# Substitutions in a minibinder against a heavy metal sensor kinase

A helical proline marks one side of a largely nonpolar site on the heavy metal sensor signal transduction histidine kinase from Pseudomonadota, the target of this 73-residue minibinder. All structures and binding outcomes here are computed predictions, not experimental measurements.

Target sequence: MKVLPMTWQRLVNDAGQTCPRCRDTGSEVQAAVERLRQALAPLGVEPQLQTQELSEATFLAEPVVSNRILINGEPIEHWLGAQTGTSPCCEQCGDNECRTLAMDGQTYEVIPQALIVRAGLIAATRMLDSTLPS

Starting binder: GEEEEEEEEFAELEEEDKEALRLMLKLFRRAVSATSSGESRAEAIEEMERFFRKYPDGPIEDLKELLREELRR

Folding the sequences together gives this model.
């Protein structure tokens, strides 16, 4: 059994709240992990999600770290061939630029589970490739 | 090769079947890349269906469903 590590990073303010794009992405991530678990089990791959809360200091220094998804240590954009972008944050994050994912002429503030599943499948391919006997 | 009997609890594929499926996933990745065309995606679907015909029913149905959904987008 091999583990496919997945990490979702988000700002959590002093009230324990996260912004709507992050909250909605969190729901998408959880759904994607469940689908990946079922789909990848025959390959002996188990996705394991860790959620990471970011301090305000980390967020203010680099806001795009919030709502970042890492799969096997690489950002989801790496697996998808997508680009990290920004758009104005919601009211809770003030006058900052928050993370978006840009792919195929579309920009996503909420990262859909379909893209997370796709990235997970691609990352699983790379993981299995590295263990292939030759 | 040794033939390994199916383990009921986990439904994990044999190593050679994992190898074949890994190659199919590489085709899937190419098909969903930014440079793929509709014709390239159709080719990937066809190759995936050929790989799927070699596997036991049940173990990969969730994976098959996910891959078909992604290639139909």
């Amino acid at each position: 059994m091999k583990v496919l590590p997945m990490t979702w990073q988000r700002l959590v303010n002093d009230a324990g709240q996260t912004c709507p794009r992050c909250r909605d992405t969190g729901s998408e991530v959880q759904a994607a992990v469940e689908r990946l678990r079922q789909a990848l089990a025959p390959l002996g791959v188990e996705p394991q999600l860790q959620t990471q809360e970011l301090s305000e200091a980390t967020f203010l220094a680099e806001p795009v770290v919030s709502n970042r998804i890492l799969i096997n240590g690489e950002p989801i954009e790496h697996w998808l061939g997508a680009q990290t972008g920004t758009s104005p944050c919601c009211e809770q994050c003030g006058d900052n630029e928050c993370r978006t994912l840009a792919m195929d002429g579309q920009t996503y503030e909420v990262i859909p589970q379909a893209l997370i599943v796709r990235a997970g499948l691609i990352a699983a391919t790379r993981m299995l490739d590295s263990t292939l006997p030759s | 090769g040794e033939e390994e009997e199916e383990e009921e609890e986990f439904a994990e594929l044999e190593e050679e079947d994992k190898e074949a499926l890994r190659l199919m996933l590489k085709l899937f990745r190419r098909a969903v890349s930014a440079t793929s065309s509709g014709e390239s995606r159709a080719e990937a679907i066809e190759e995936m269906e050929r790989f799927f015909r070699k596997y036991p029913d049940g173990p990969i149905e969730d994976l098959k469903e996910l891959l078909r959904e992604e290639l139909r987008r």

Each mutant is made from, and compared with, the best design so far.

## 1. E7R + D62H + E70Q

The predicted binding verdict on E7R + D62H + E70Q is a large improvement. Binder Q70 trades a salt bridge with target R118 for hydrogen bonds to R118 and the A114 backbone. Binder H62 adds one to target Q38, while binder R7 makes no stable contact. The new bonds plausibly explain the gain, and all three substitutions carry forward.

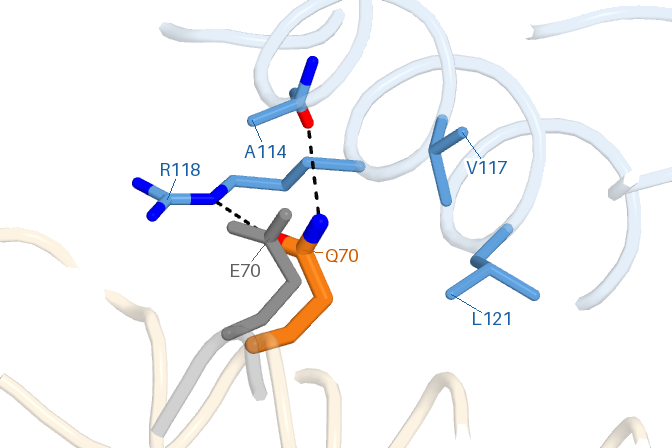
E70Q beside target A114 and R118, with the old side chain gray, the new one orange and target residues blue. Throughout, dashed lines are the polar contacts of just the one model drawn; the text counts only contacts that most of the models share.

## 2. R22I + R29N + E69D + R73N

R22I + R29N + E69D + R73N renders the binder more potent in predicted binding. Binder I22 keeps the contacts with target L128 and L132, which probably suit a nonpolar partner. Binder N29 hydrogen-bonds to target T125 and removes a positive charge near R126, while binder D69 preserves the salt bridge to target R35. All four are kept.

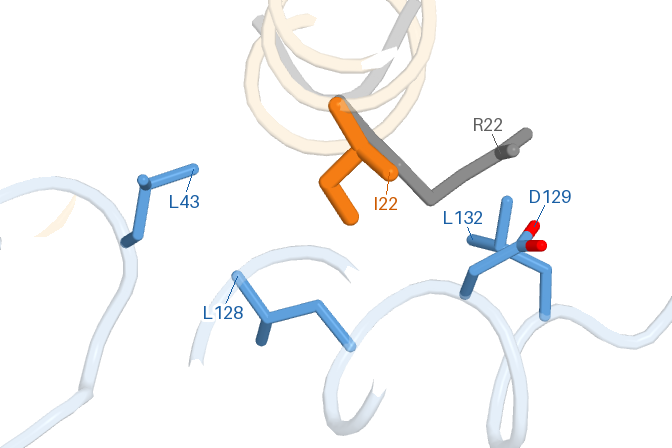
R22I beside target L128 and L132.

## 3. K18L + I60L + L63Q

With K18L + I60L + L63Q applied, predicted binding is greatly reduced. The original side chains rest on target L43, P42 and A39, respectively. The mutant cannot be placed reliably, so a penalty for polar glutamine against target A39 remains conjecture.

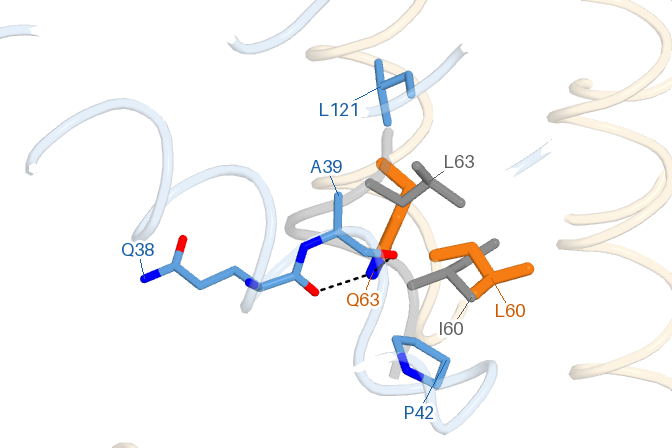
L63Q + I60L near target A39 and P42.

## 4. E6G + L13T + P59E

The expectation is that E6G + L13T + P59E leaves binding about unchanged. Binder position 13 loses its packing and backbone hydrogen bond with target P42, and contacts with target L43 and G44 also lapse, suggesting that these are dispensable here. The mutant is not adopted.

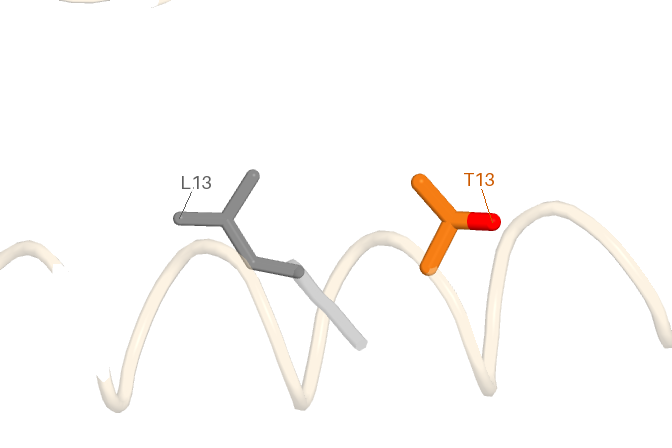
L13T, with the previous binder superimposed on the new pose.

## 5. I22R + K26R + D69E

Predicted affinity goes down with I22R + K26R + D69E. Salt bridges to target D129 and R35 persist, but binder N29 loses its hydrogen bond to target T125. Returning a charge beside target L128 and L132 may contribute.

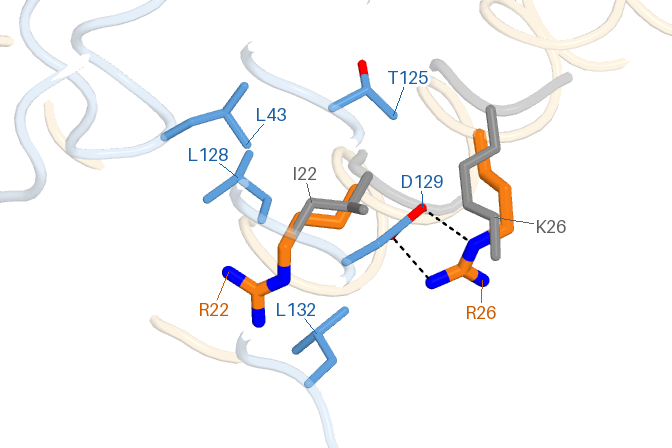
I22R + K26R near target L128, D129 and L132.

## 6. E12S + I22T + L25V

The modelled effect of E12S + I22T + L25V on affinity is strongly detrimental. Binder T22 only grazes target L128, where isoleucine covers both L128 and L132, and binder S12 leaves target G44. Smaller side chains at binder positions 22 and 25 probably underfill the nonpolar interface.

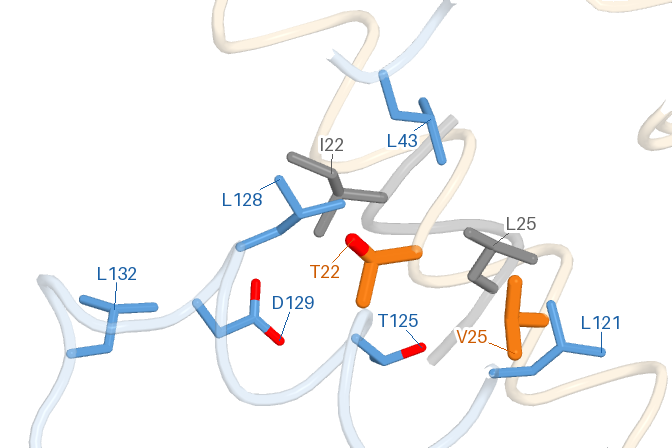
I22T + L25V near target L121, T125 and L128.

## 7. F10L + K18R + I22R + I60V

The verdict on F10L + K18R + I22R + I60V is much worse predicted binding. Binder position 10 loses target Q38 and A41, and binder R18 exchanges packing on target L43 for a hydrogen bond to the P42 backbone. Binder R22 lies against three target leucines, probably a poor setting for a charge.

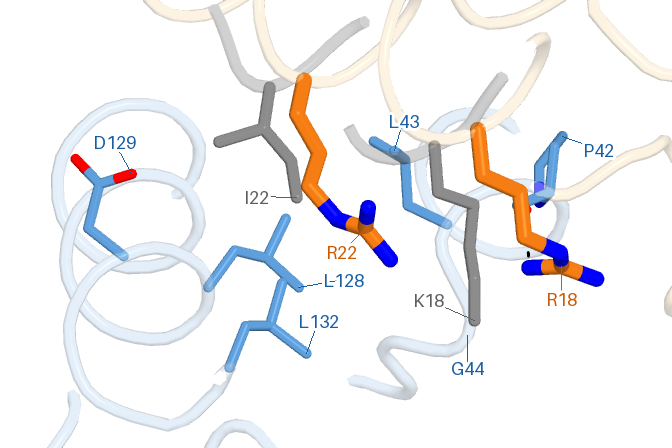
I22R + K18R near target P42, L43 and L128.

## 8. L13W + L63K + N73Q

L13W + L63K + N73Q is predicted to render the binder far less potent, and no dependable complex emerges. Binder L13 and L63 normally lie against target P42 and A39, so added bulk or a buried charge could be responsible.

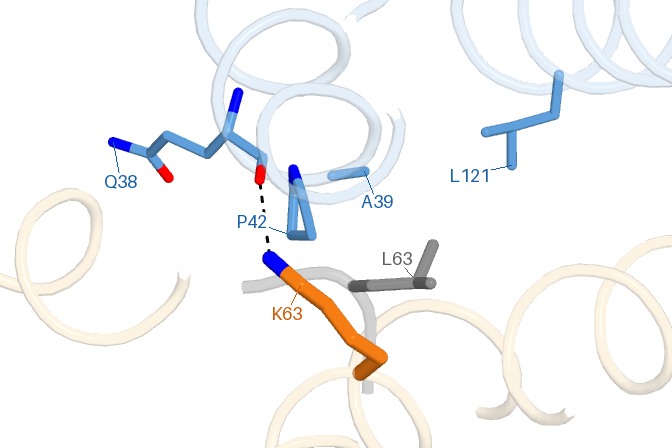
L63K near target Q38, A39 and P42.

## 9. F10Y + K26R + N29K

With F10Y + K26R + N29K applied, binding is expected to be enhanced. Binder R26 retains the salt bridge to target D129. Binder K29 gives up a hydrogen bond but lies along target I122 and T125, which may suit its long hydrocarbon stem. Binder Y10 has no stable contact, unlike the phenylalanine. The contacts explain the gain only partly; all three substitutions carry forward.

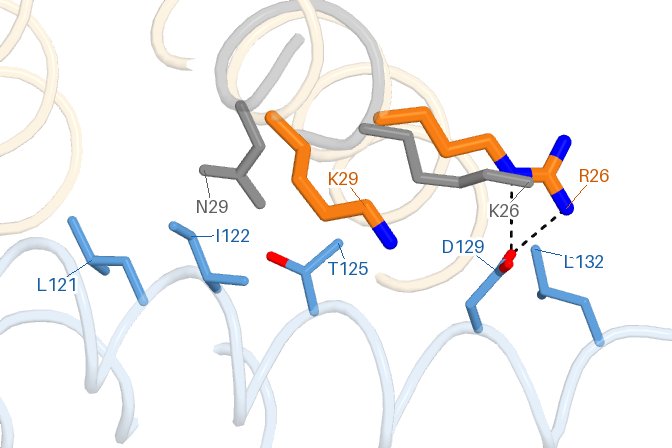
K26R + N29K near target I122, T125 and D129.

## 10. L13I + I22R + P59E

The prediction is that L13I + I22R + P59E weakens binding. Binder positions 13 and 59 meet target P42 as before, whereas binder R22 keeps target L128 but shifts from L132 to P133. Losing the isoleucine is the likeliest cause.

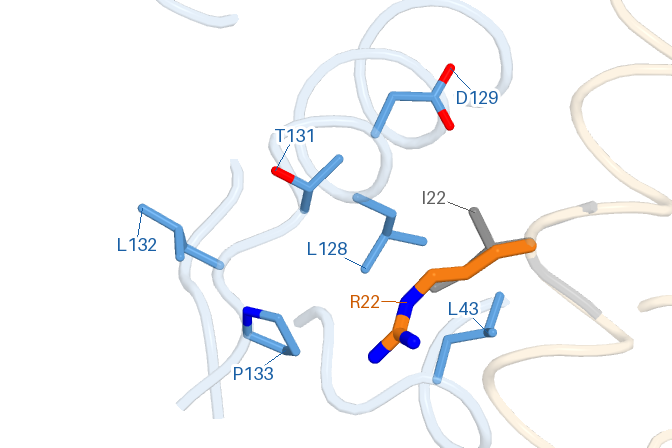
I22R near target L128, L132 and P133.

## 11. L13N + V32F + L66A

Computed affinity goes down with L13N + V32F + L66A. Binder L66 spans target R35, L36, A39 and V117, whereas alanine merely brushes R35 and A39, probably leaving a gap. Binder N13 also loses target P42, while binder F32 stays against target R118.

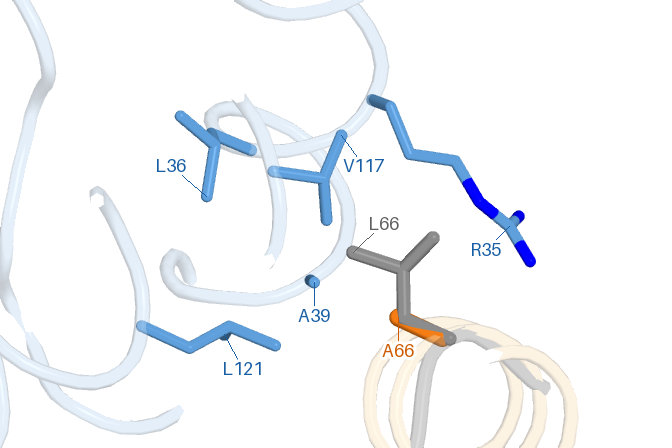
L66A near target R35, L36, A39 and V117.

## 12. E9Q + R26Y + D69L

The expected effect of E9Q + R26Y + D69L on affinity is severely detrimental. Binder Y26 rests on target L132 instead of pairing with D129, and binder L69 loses target R35. The missing salt bridges probably account for the decline, although their shares cannot be separated.

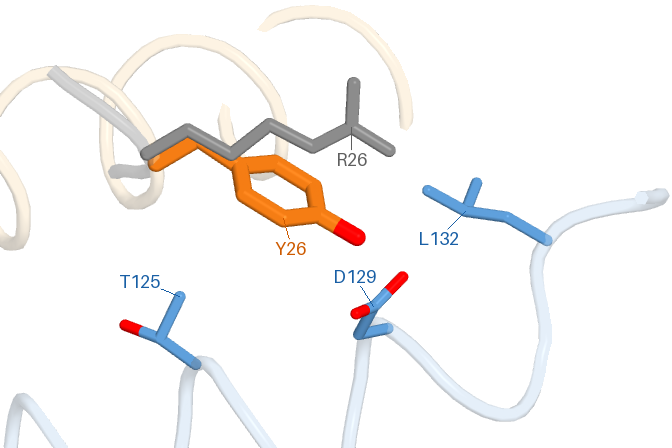
R26Y near target D129 and L132.

## 13. I22S + F28L + L67Y + Q70V

For I22S + F28L + L67Y + Q70V, the computed verdict is much poorer binding. The replaced side chains supply packing on target L121, L128 and L132 and hydrogen bonds to A114 and R118. Disrupting these may be costly, but the mutant's placement is too uncertain to tell.

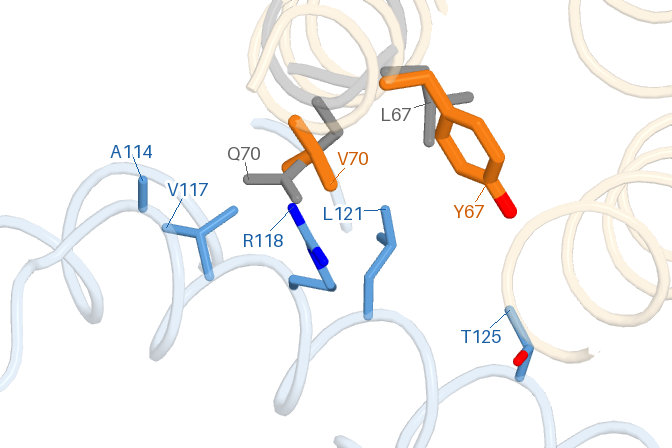
Q70V + L67Y near target A114, R118 and L121.

## 14. E9A + E19T + M48I

E9A + E19T + M48I renders the binder more potent in modelled binding. Binder T19 touches target L132 as glutamate does, while binder A9 and I48 make no stable target contact. Elsewhere, binder Y10 gains a hydrogen bond to target Q38, and binder L66 regains target L121, so the benefit may be indirect. All three are kept.

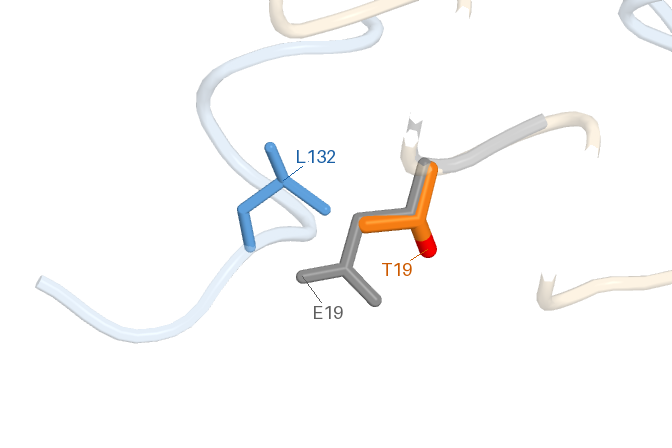
E19T beside target L132.

## 15. I22R + P59E + D69E

With I22R + P59E + D69E applied, predicted binding is reduced. The substituted positions keep their partners, but binder T19 and L66 lose target L132 and L121, respectively. Arginine at binder position 22 is again suspect, though it is not tested alone.

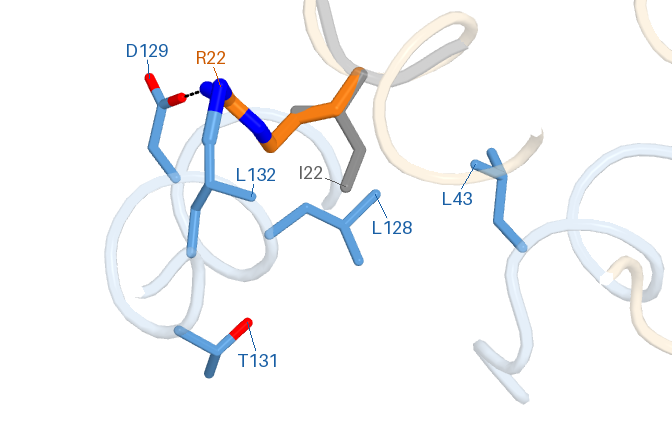
I22R near target L43, L128 and L132.

## 16. T19L + L66F + Q70W

The expectation is that T19L + L66F + Q70W greatly weakens binding. Binder W70 forfeits the hydrogen bonds to target A114 and R118, and binder F66 loses target R35, L36 and A39. Binder F28 and K29 also shed contacts, suggesting that the bulky rings disturb the fit.

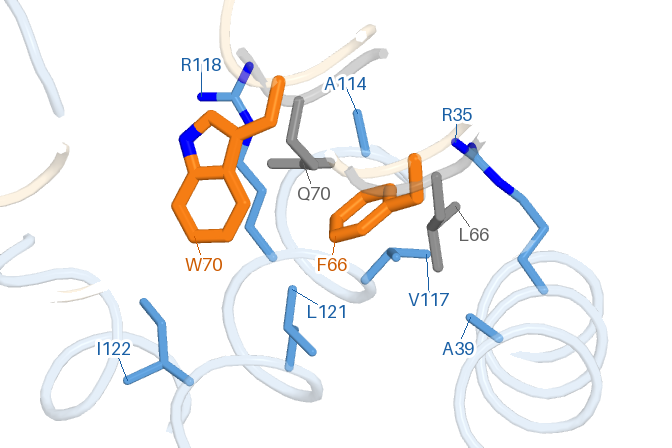
L66F + Q70W near target V117, R118 and L121.

## What the predictions favor

The best design overall is mutant 14, predicted to bind far better than the start. It accumulates the changes of mutants 1, 2, 9 and 14.

Final binder: GEEEEEREAYAELEEEDKTALILMLRLFKRAVSATSSGESRAEAIEEIERFFRKYPDGPIEHLKELLRDQLRN

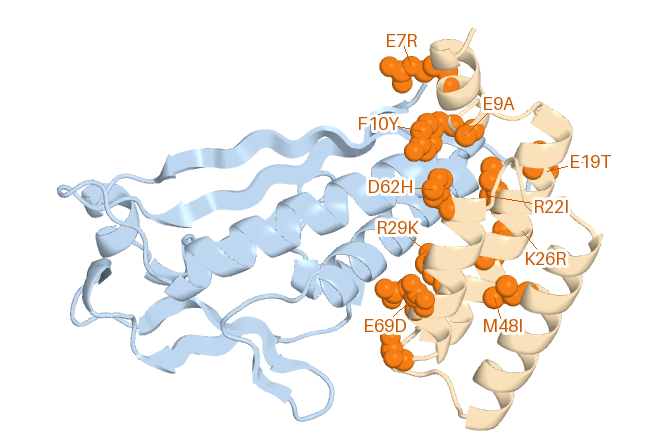
The final complex, with the target pale blue, the binder pale orange and side chains that differ from the start as orange spheres.

The predictions favor a nonpolar core supplied mainly by the binder's second and fourth helices. It comprises binder I22 against target L128 and L132, binder L66 across target L36, A39, V117 and L121, and binder L25, F28 and L63 on target T125, L121 and A39, respectively.

Around this core they favor matched polar groups: a positive residue at binder position 26 for target D129, an acid at binder position 69 for target R35, and glutamine at binder position 70 for target A114 and R118. The loop contact between binder L13 and target P42 appears less important.

The changes to avoid in the binder are arginine or small polar residues at position 22, polar or charged residues at 63, alanine or phenylalanine at 66, hydrophobic replacements at 70, and removal of both salt bridges. Because every mutant combines substitutions, each of these preferences is an inference.